# Shaping a minibinder interface against a pyrophosphokinase

The target was 2-amino-4-hydroxy-6-hydroxymethyldihydropteridine pyrophosphokinase from Bacteroidota.

Target sequence: MVLDTKKVYLLLGSNLGDRLQLIKDASKEIQNKIGHIFATSSIYETEAWGNTNQPGFLNIALGVETSLSAVDVLAVALQIEQLLGRVRLEKWGARLMDIDLILYGDQIIDIPDQLQVPHPQMQNRKFVLEPLNEIAGAIKHPVLNKSISALLSELNDHLTVAKI

Starting minibinder sequence: MSEFKKERLEEFRREAEAEIEEAGEVNEEVIEKLIEIAEEIVEKLPPPYRMFARQDIAELMGELLSQ

Computed backbone of the complex, before any changes:
């Protein structure tokens, strides 16, 4: 049976552990469990910690073709986060991987505190818009009616975000 | 941005300021403790807010530690 698919955009984030390997592992799980990855951004690093020697956050945007509903995409993403782990032996107890659903086609979905698509903060942060612009710059935000590239050009986020 | 995330950021600020004051100096042990506090607070948030809260808290932590 041929199922309808949607083009959706996920943002991956990692700040602890082997960040690059976690991104690779999460991408593999996404391909296997959510759908075909048709676009992958470069990896971007955000230097958020100021004058500390702490590693920055790594972010990557993925374009995925999926037959899952938005609710199911979120549910599977959370399962992948759990699979890739909590650092049980680390004093920090930090979660190693976040996978966020940013866009689900041109749909507007609002289930408060569970699922909001387009992601309600996507337009406000450079760590989202830089990688997303690389693979989806021409796509219009269905609520704001502006392209991703336009949103990035208007952004007043002073945080340094750099391609690595 | 929900008021829930704003409350969590203020909670982090209060706990971080208290920890810095108690320690009297900022060293690696204090930084490790602040990261633990940050993650405990982030876990109180619904999943869609967590990545963004981590970024915001890291920025706030950098501000507090640069004082």
């Amino acid at each position: 049976m041929v199922l309808d698919t949607k083009k959706v955009y996920l943002l991956l984030g990692s700040n602890l552990g082997d960040r690059l390997q976690l991104i690779k592992d999460a991408s593999k799980e996404i391909q296997n469990k959510i759908g075909h990855i048709f676009a992958t951004s470069s990896i971007y690093e955000t230097e958020a910690w100021g004058n500390t020697n702490q590693p920055g956050f790594l972010n990557i945007a993925l374009g995925v073709e999926t037959s899952l509903s938005a609710v199911d995409v979120l549910a599977v993403a959370l399962q992948i986060e759990q699979l890739l782990g909590r650092v049980r032996l680390e004093k920090w107890g930090a979660r190693l991987m976040d996978i966020d659903l940013i866009l689900y086609g041109d749909q507007i979905i609002d289930i408060p505190d569970q699922l909001q698509v387009p992601h309600p903060q996507m337009q406000n942060r450079k760590f989202v818009l830089e990688p997303l612009n690389e693979i989806a710059g021409a796509i219009k935000h269905p609520v704001l009616n502006k392209s991703i590239s336009a949103l990035l050009s208007e952004l007043n986020d002073h945080l340094t975000v750099a391609k690595i | 941005m929900s008021e829930f995330k704003k409350e969590r950021l203020e909670e982090f600020r209060r706990e971080a300021e208290a920890e810095i004051e108690e320690a009297g100096e900022v060293n690696e042990e204090v930084i490790e403790k602040l990261i633990e506090i940050a993650e405990e607070i982030v876990e109180k948030l619904p999943p869609p807010y967590r990545m963004f809260a981590r970024q915001d808290i890291a920025e706030l932590m950098g501000e507090l530690l640069s004082q």

Nothing here was measured in an experiment: both the structures and the effects on binding are computational predictions.

## Helix 3 and the surface around target F57 and D98

Predicted affinity for the target after E36Q+R54P was greatly reduced relative to the reference, meaning the best design so far, here the starting binder. Binder R54, in helix 3, had rested against target F57 and formed a salt bridge with target D98, while E36, in helix 2, had lain against target K91 and W92. The mutant could not be placed reliably on the target. Proline lacks the amide hydrogen that a helix needs, so damage to helix 3 is a plausible cause, although the two mutations were not separated. Neither was kept.

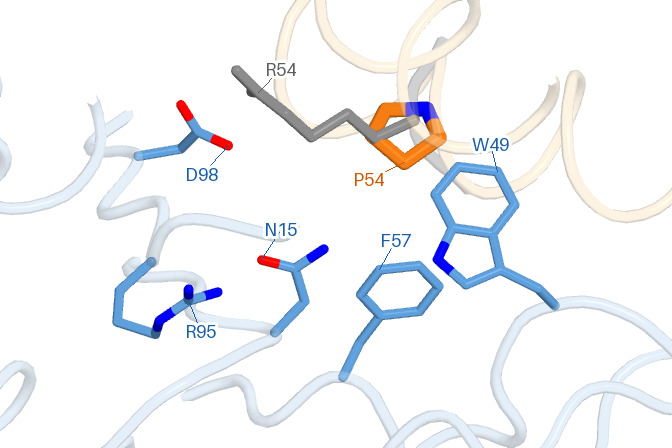
R54P is shown near target W49, F57 and D98, with the old side chain in gray, the new one in orange and target residues in blue. Throughout, dashed lines are the polar contacts of just the one model drawn; the discussion ignores those that don't recur across predictions.

Here is what M51E did to this binder: it sharply lowered predicted affinity. The methionine, in helix 3, had nestled among target L11, L12, D98, D100 and F127, and no dependable binding mode emerged for the glutamate. A negative charge probably fits poorly there, since it would have to shed water beside hydrophobic residues while facing two aspartates. M51 stayed.

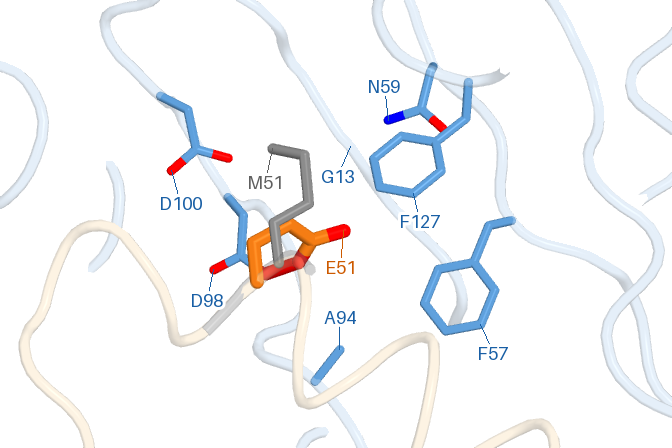
M51E is shown with target residues including D98, D100 and F127.

The next design modeled was E39Q+E43N+R54L, and it appeared to leave binding about the same. Binder L54 gave up the salt bridge to target D98 but lay against target W49 and F57. In helix 2, position 39 still only grazed the target, and N43 gained a hydrogen bond to the backbone of target G93. The salt bridge therefore seemed dispensable in this setting, perhaps because the new contacts made up for it. The reference did not change.

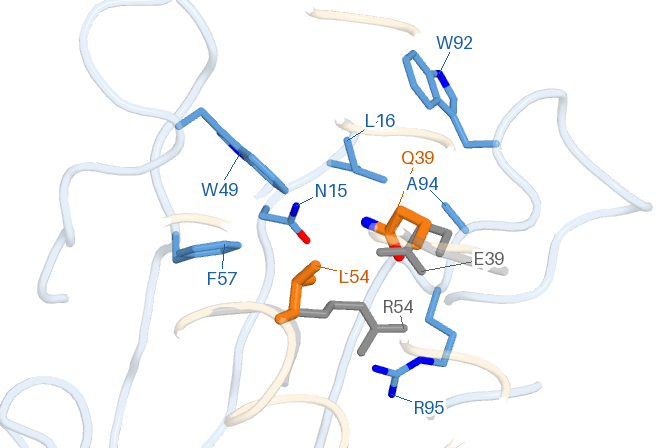
R54L and E39Q are shown with target residues including W49, F57 and R95.

Had E59Q been made in the real binder, its binding would probably have been little affected. In the model, this helix 3 position exchanged a salt bridge with target R125 for a hydrogen bond to the backbone of target E47, and still touched target L159. The mutation also removed a negative charge near target D157, while binder I35 lost contact with target Q54. Gains and losses may have canceled, and the mutation was not retained.

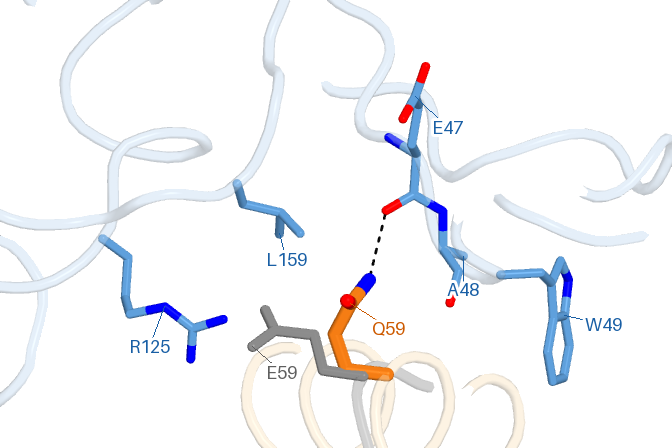
E59Q is shown with target residues including E47, R125 and L159.

Computed affinity after M51A+L65P+S66E was reduced. Of the methionine's target neighbors, the small alanine reached only D98. At the end of helix 3, P65 lost a marginal contact with target T52, and E66 gained a hydrogen bond to target N51. Lost hydrophobic packing at position 51 is a reasonable explanation, though the proline may also have frayed the helix. All three mutations were dropped.

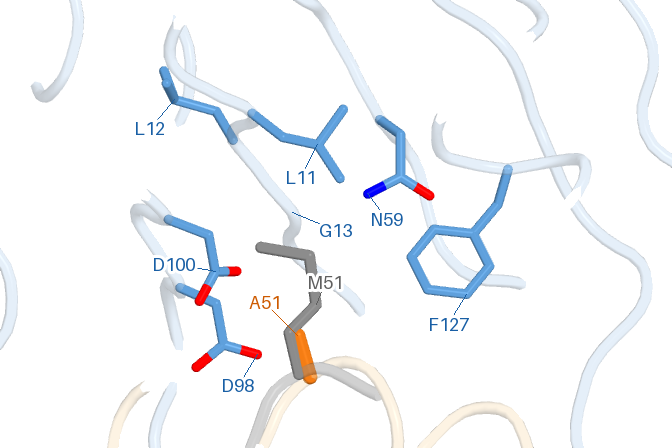
M51A is shown with target residues including L11, L12, D98 and F127.

As for what A58Y did to this binder, it raised predicted affinity. The alanine, in helix 3, had touched target A48, W49 and F57, and the tyrosine settled against W49 and F57. An aromatic ring presumably covers those two rings more fully than a methyl group can. Elsewhere, binder F52 gained contact with target M122, and binder Y49 exchanged a hydrogen bond to target Q116 for one to the backbone of target D113. This design became the reference.

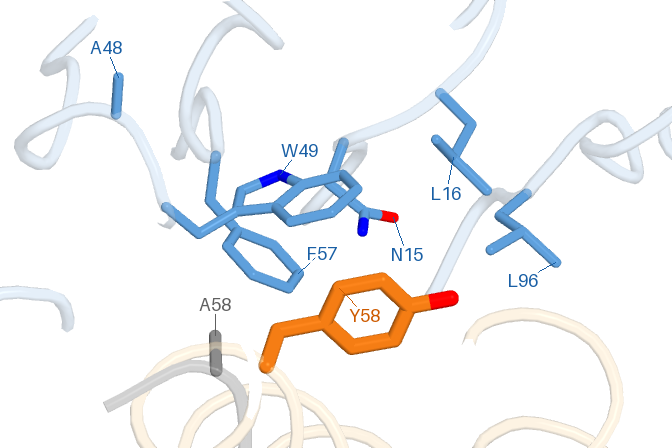
A58Y is shown with target residues including A48, W49 and F57.

## Along helix 3, from target R125 to the W49 loop

I31H+E39G+F52S was modeled on the new reference and appeared to leave binding essentially unaffected. Binder F52 had been surrounded by target H119, Q121, M122, R125, F127 and V128, whereas the serine touched Q121 and hydrogen-bonded to R125. In helix 2, position 31 shifted from target T52 to Q54, and G39 only brushed target R95. The contacts do not readily explain why losing so much packing cost so little, though the hydrogen bond or the other mutations may have compensated. The design was set aside.

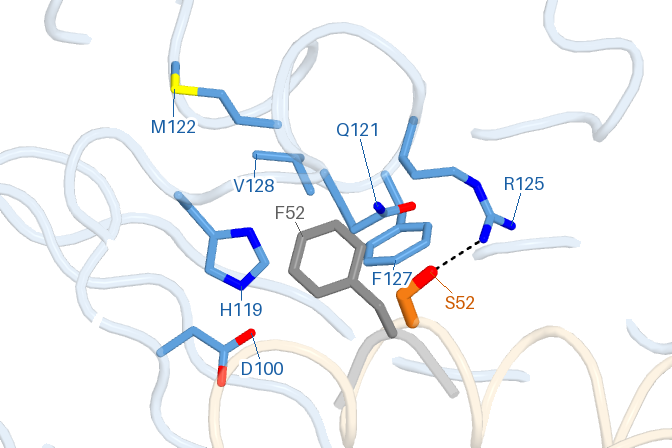
F52S is shown with target residues including H119, Q121, R125 and F127.

Had R54V been made, binding would probably have been severely compromised, according to the prediction. The arginine had engaged target F57 and D98, but the valine variant gave no trustworthy complex and was discarded. Loss of the salt bridge seems an insufficient explanation, because leucine had been tolerated. Valine branches at its β-carbon and, like proline, suits a helix less well than leucine or arginine. That reading fits all the variants, although leucine was tested with other mutations and before Y58 was present.

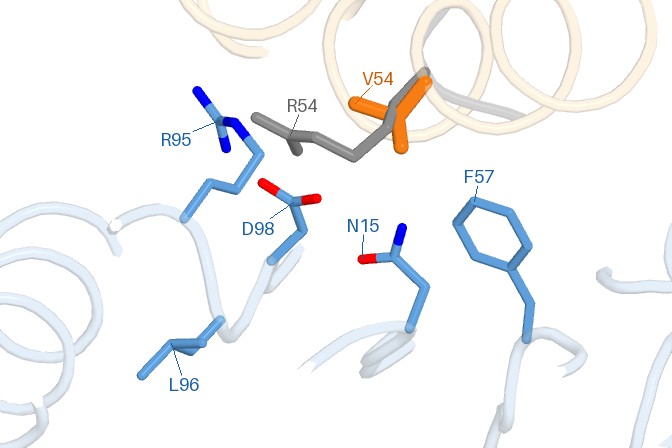
R54V is shown with target residues including F57, R95 and D98.

Predicted affinity after E59Y was about unchanged. The tyrosine kept contact with target L159 and added packing against target W49, at the cost of the salt bridge to target R125. Meanwhile, binder I35 lost its own contact with W49, and binder K5 and R50 came near like charges on target R125 and R95, respectively. As with glutamine, the exchange seemed roughly even, and E59 remained in the reference.

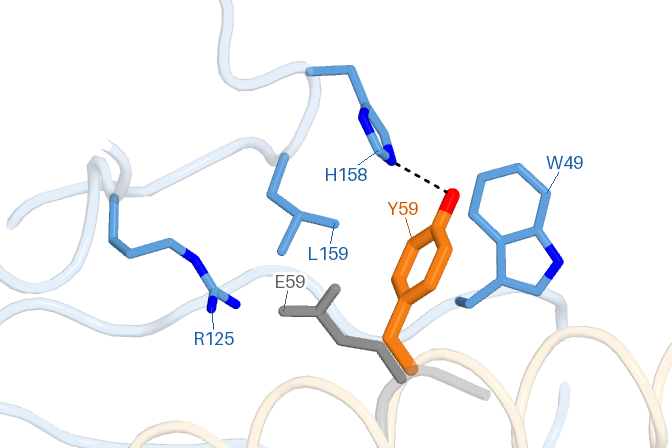
E59Y is shown with target W49, R125, H158 and L159.

Here is what S66P did: it kept predicted affinity about where it was. The serine had only skimmed target G50 and N51, and the proline skimmed N51. As the penultimate residue of the binder, it probably had little helix or interface to disturb, which suggests that the cost of a proline depends on where it falls. It was not carried forward.

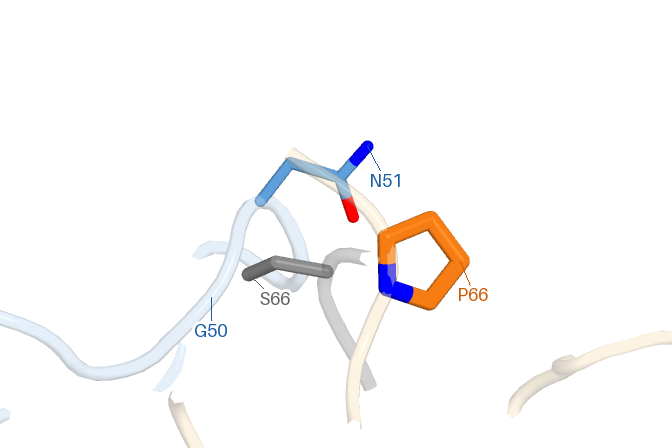
S66P is shown with target G50 and N51.

What was modeled next was M51R+F52M, and it appeared to impair binding. Binder R51 touched target F57, D98 and F127 and hydrogen-bonded to target N59, but lost the methionine's contacts with target L11, L12, I99 and D100. It formed no salt bridge despite the nearby aspartates. Binder M52 retained much of the phenylalanine's surroundings, apart from target Q121 and M122. The result agreed with a preference for hydrophobic packing at position 51, though F52M may have shared the blame. Both were rejected.

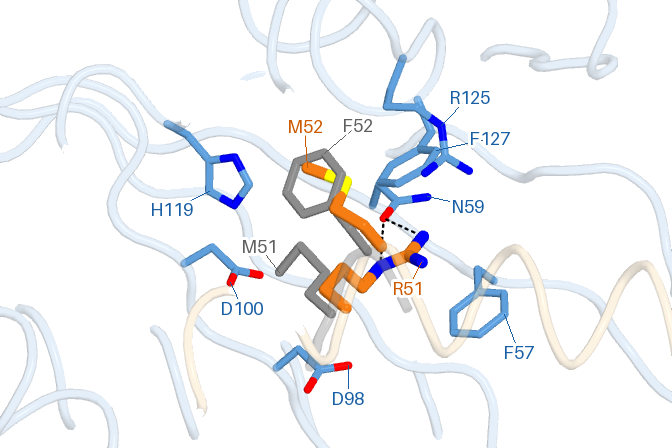
M51R+F52M is shown with target residues including N59, D98, H119 and F127.

With E32L+F52R+D56L, binding would be expected to suffer badly. No convincing bound structure was obtained. In the reference, binder E32 and D56 had formed salt bridges with target K91 and R125, respectively, and F52 had also lain against R125. Removing both acids while placing a positive charge beside that arginine probably spoiled the electrostatic match, but no single mutation could be held responsible. The reference still carried only A58Y.

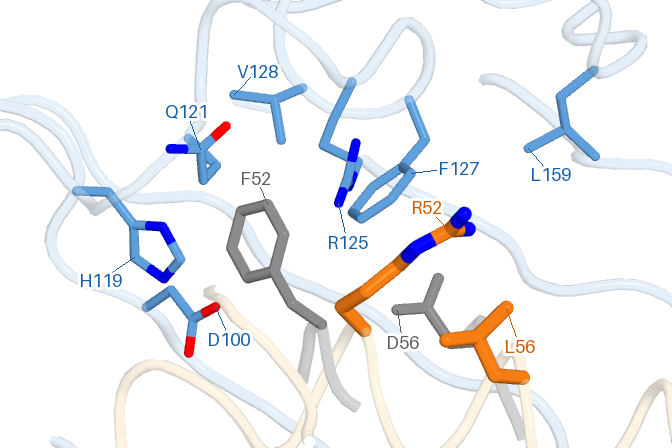
F52R and D56L are shown with target residues including H119, R125 and F127.

## The start of helix 3 and target residues 113 to 121

Computed affinity after K5Q+P48Q was improved. Binder P48 had rested on target Q114. The glutamine instead reached target L74, L115 and H119 and hydrogen-bonded to the backbone of target Q116, while its own backbone kept a hydrogen bond to H119. In helix 1, Q5 formed a hydrogen bond to target Q121, which K5 had scarcely reached in the reference. Binder Y49 also switched its hydrogen bonding from target D113 to Q116. Glutamine offers a reach and an amide that proline lacks, which may have helped, but either mutation could have supplied the gain. Both joined A58Y in the reference.

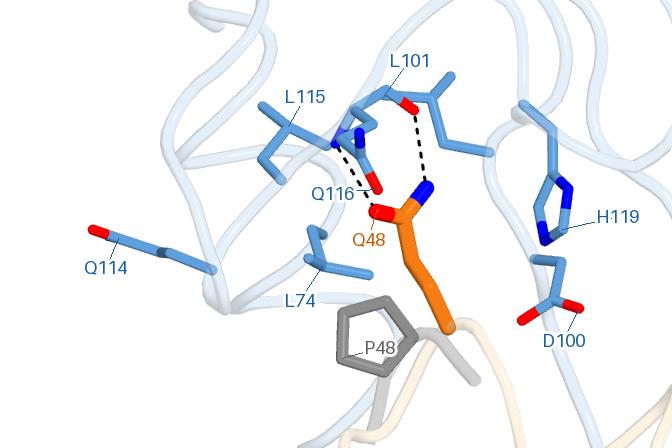
P48Q is shown with target residues including L74, L115, Q116 and H119.

## Around target E47, R95 and R125

When E39Q+D56T+Y58M was modeled, it appeared to weaken binding. Binder T56 made only glancing contact with target R125, where the aspartate had formed a salt bridge, and Q39 no longer leaned on target R95. Binder M58 still touched target W49 and F57, though without an aromatic ring. The lost salt bridge and the lost ring are both plausible causes, and this design could not distinguish them. It was not adopted.

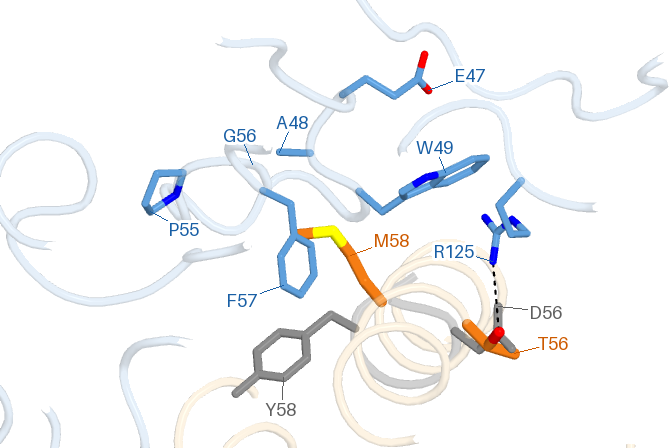
Y58M and D56T are shown with target residues including W49, F57 and R125.

Had E39W+F52M+E59Y been made, binding would probably have been far weaker, by the model's account. Binder position 39 moved from target R95 to L96, and M52 lost contact with target V128. Binder Y59 spread over target E47, A48, W49 and L159 but gave up the salt bridge to target R125. These modest shifts do not explain so large a drop. E59Y alone had been neutral on an earlier reference, which points tentatively to the other two mutations or to the combination. None was kept.

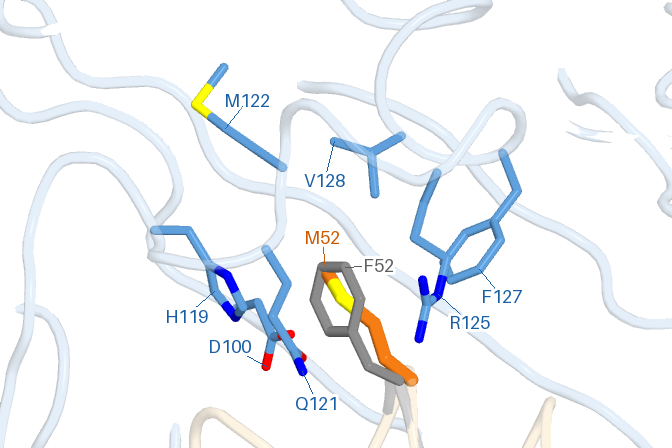
F52M is shown with target residues including H119, R125, F127 and V128.

Predicted affinity after F4K+E43D+E59R was improved, and each new residue formed a salt bridge. In helix 1, K4 paired with target D113, where F4 had made no lasting contact. In helix 2, D43 paired with target R95, which E43 had only brushed. In helix 3, R59 paired with target E47 in place of R125 and hydrogen-bonded to the target backbone at E47 and A48. Binder Q48 also gained a hydrogen bond to target D100. Better charge complementarity is the likely explanation, although the individual contributions were not resolved. All three mutations were carried forward.

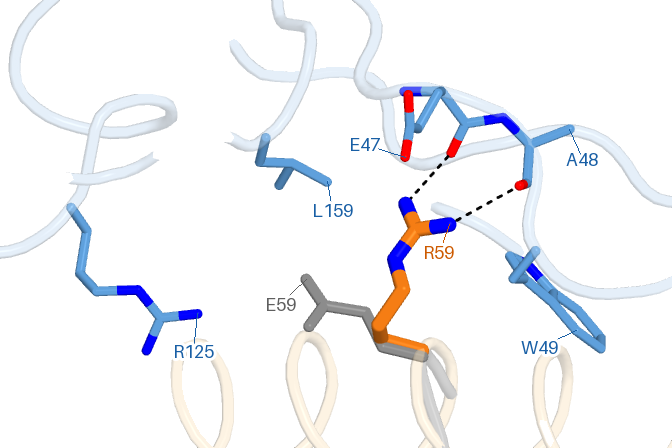
E59R is shown with target residues including E47, A48 and R125.

## The interface as a whole

The best design overall was F4K+K5Q+E43D+P48Q+A58Y+E59R. It was predicted to bind far better than the starting binder, and its interface was modeled with confidence.

Final sequence: MSEKQKERLEEFRREAEAEIEEAGEVNEEVIEKLIEIAEEIVDKLPPQYRMFARQDIYRLMGELLSQ

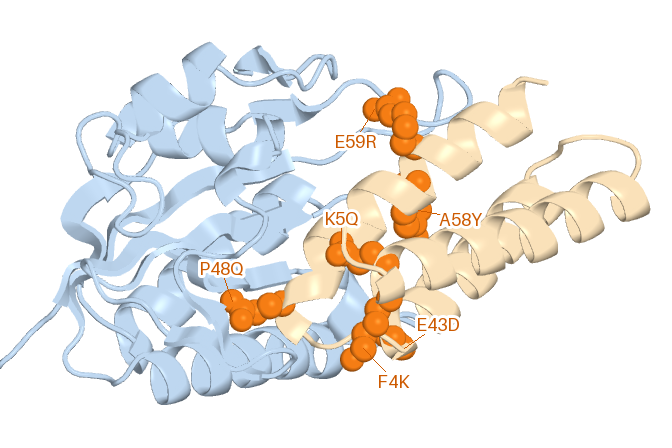
The whole final complex is shown with the target in pale blue, the binder in pale orange and the side chains that differ from the start as orange spheres.

The predictions favored an interface carried by binder helix 3. Position 51 did best as methionine, against target L11, L12 and F127, and position 58 as tyrosine, against target W49 and F57. The tyrosine was the only gain traced to a single mutation. Position 54 seemed to need a helix-friendly side chain that reached target F57, such as arginine or leucine. Phenylalanine at 52 packed broadly, although serine was tolerated in one combination.

Around this core, the predictions favored matched polar partners, though the evidence came from grouped mutations. Glutamine at binder position 48 reached the target backbone, and glutamine at 5 met target Q121. Positive side chains at 4 and 59 faced target D113 and E47, and aspartates at 43 and 56 faced target R95 and R125.

The same predictions argued against a charged or very small residue at binder position 51, and against proline or valine at 54. Designs that removed D56, or put methionine or arginine at 52, also fared worse, though always in the company of other mutations.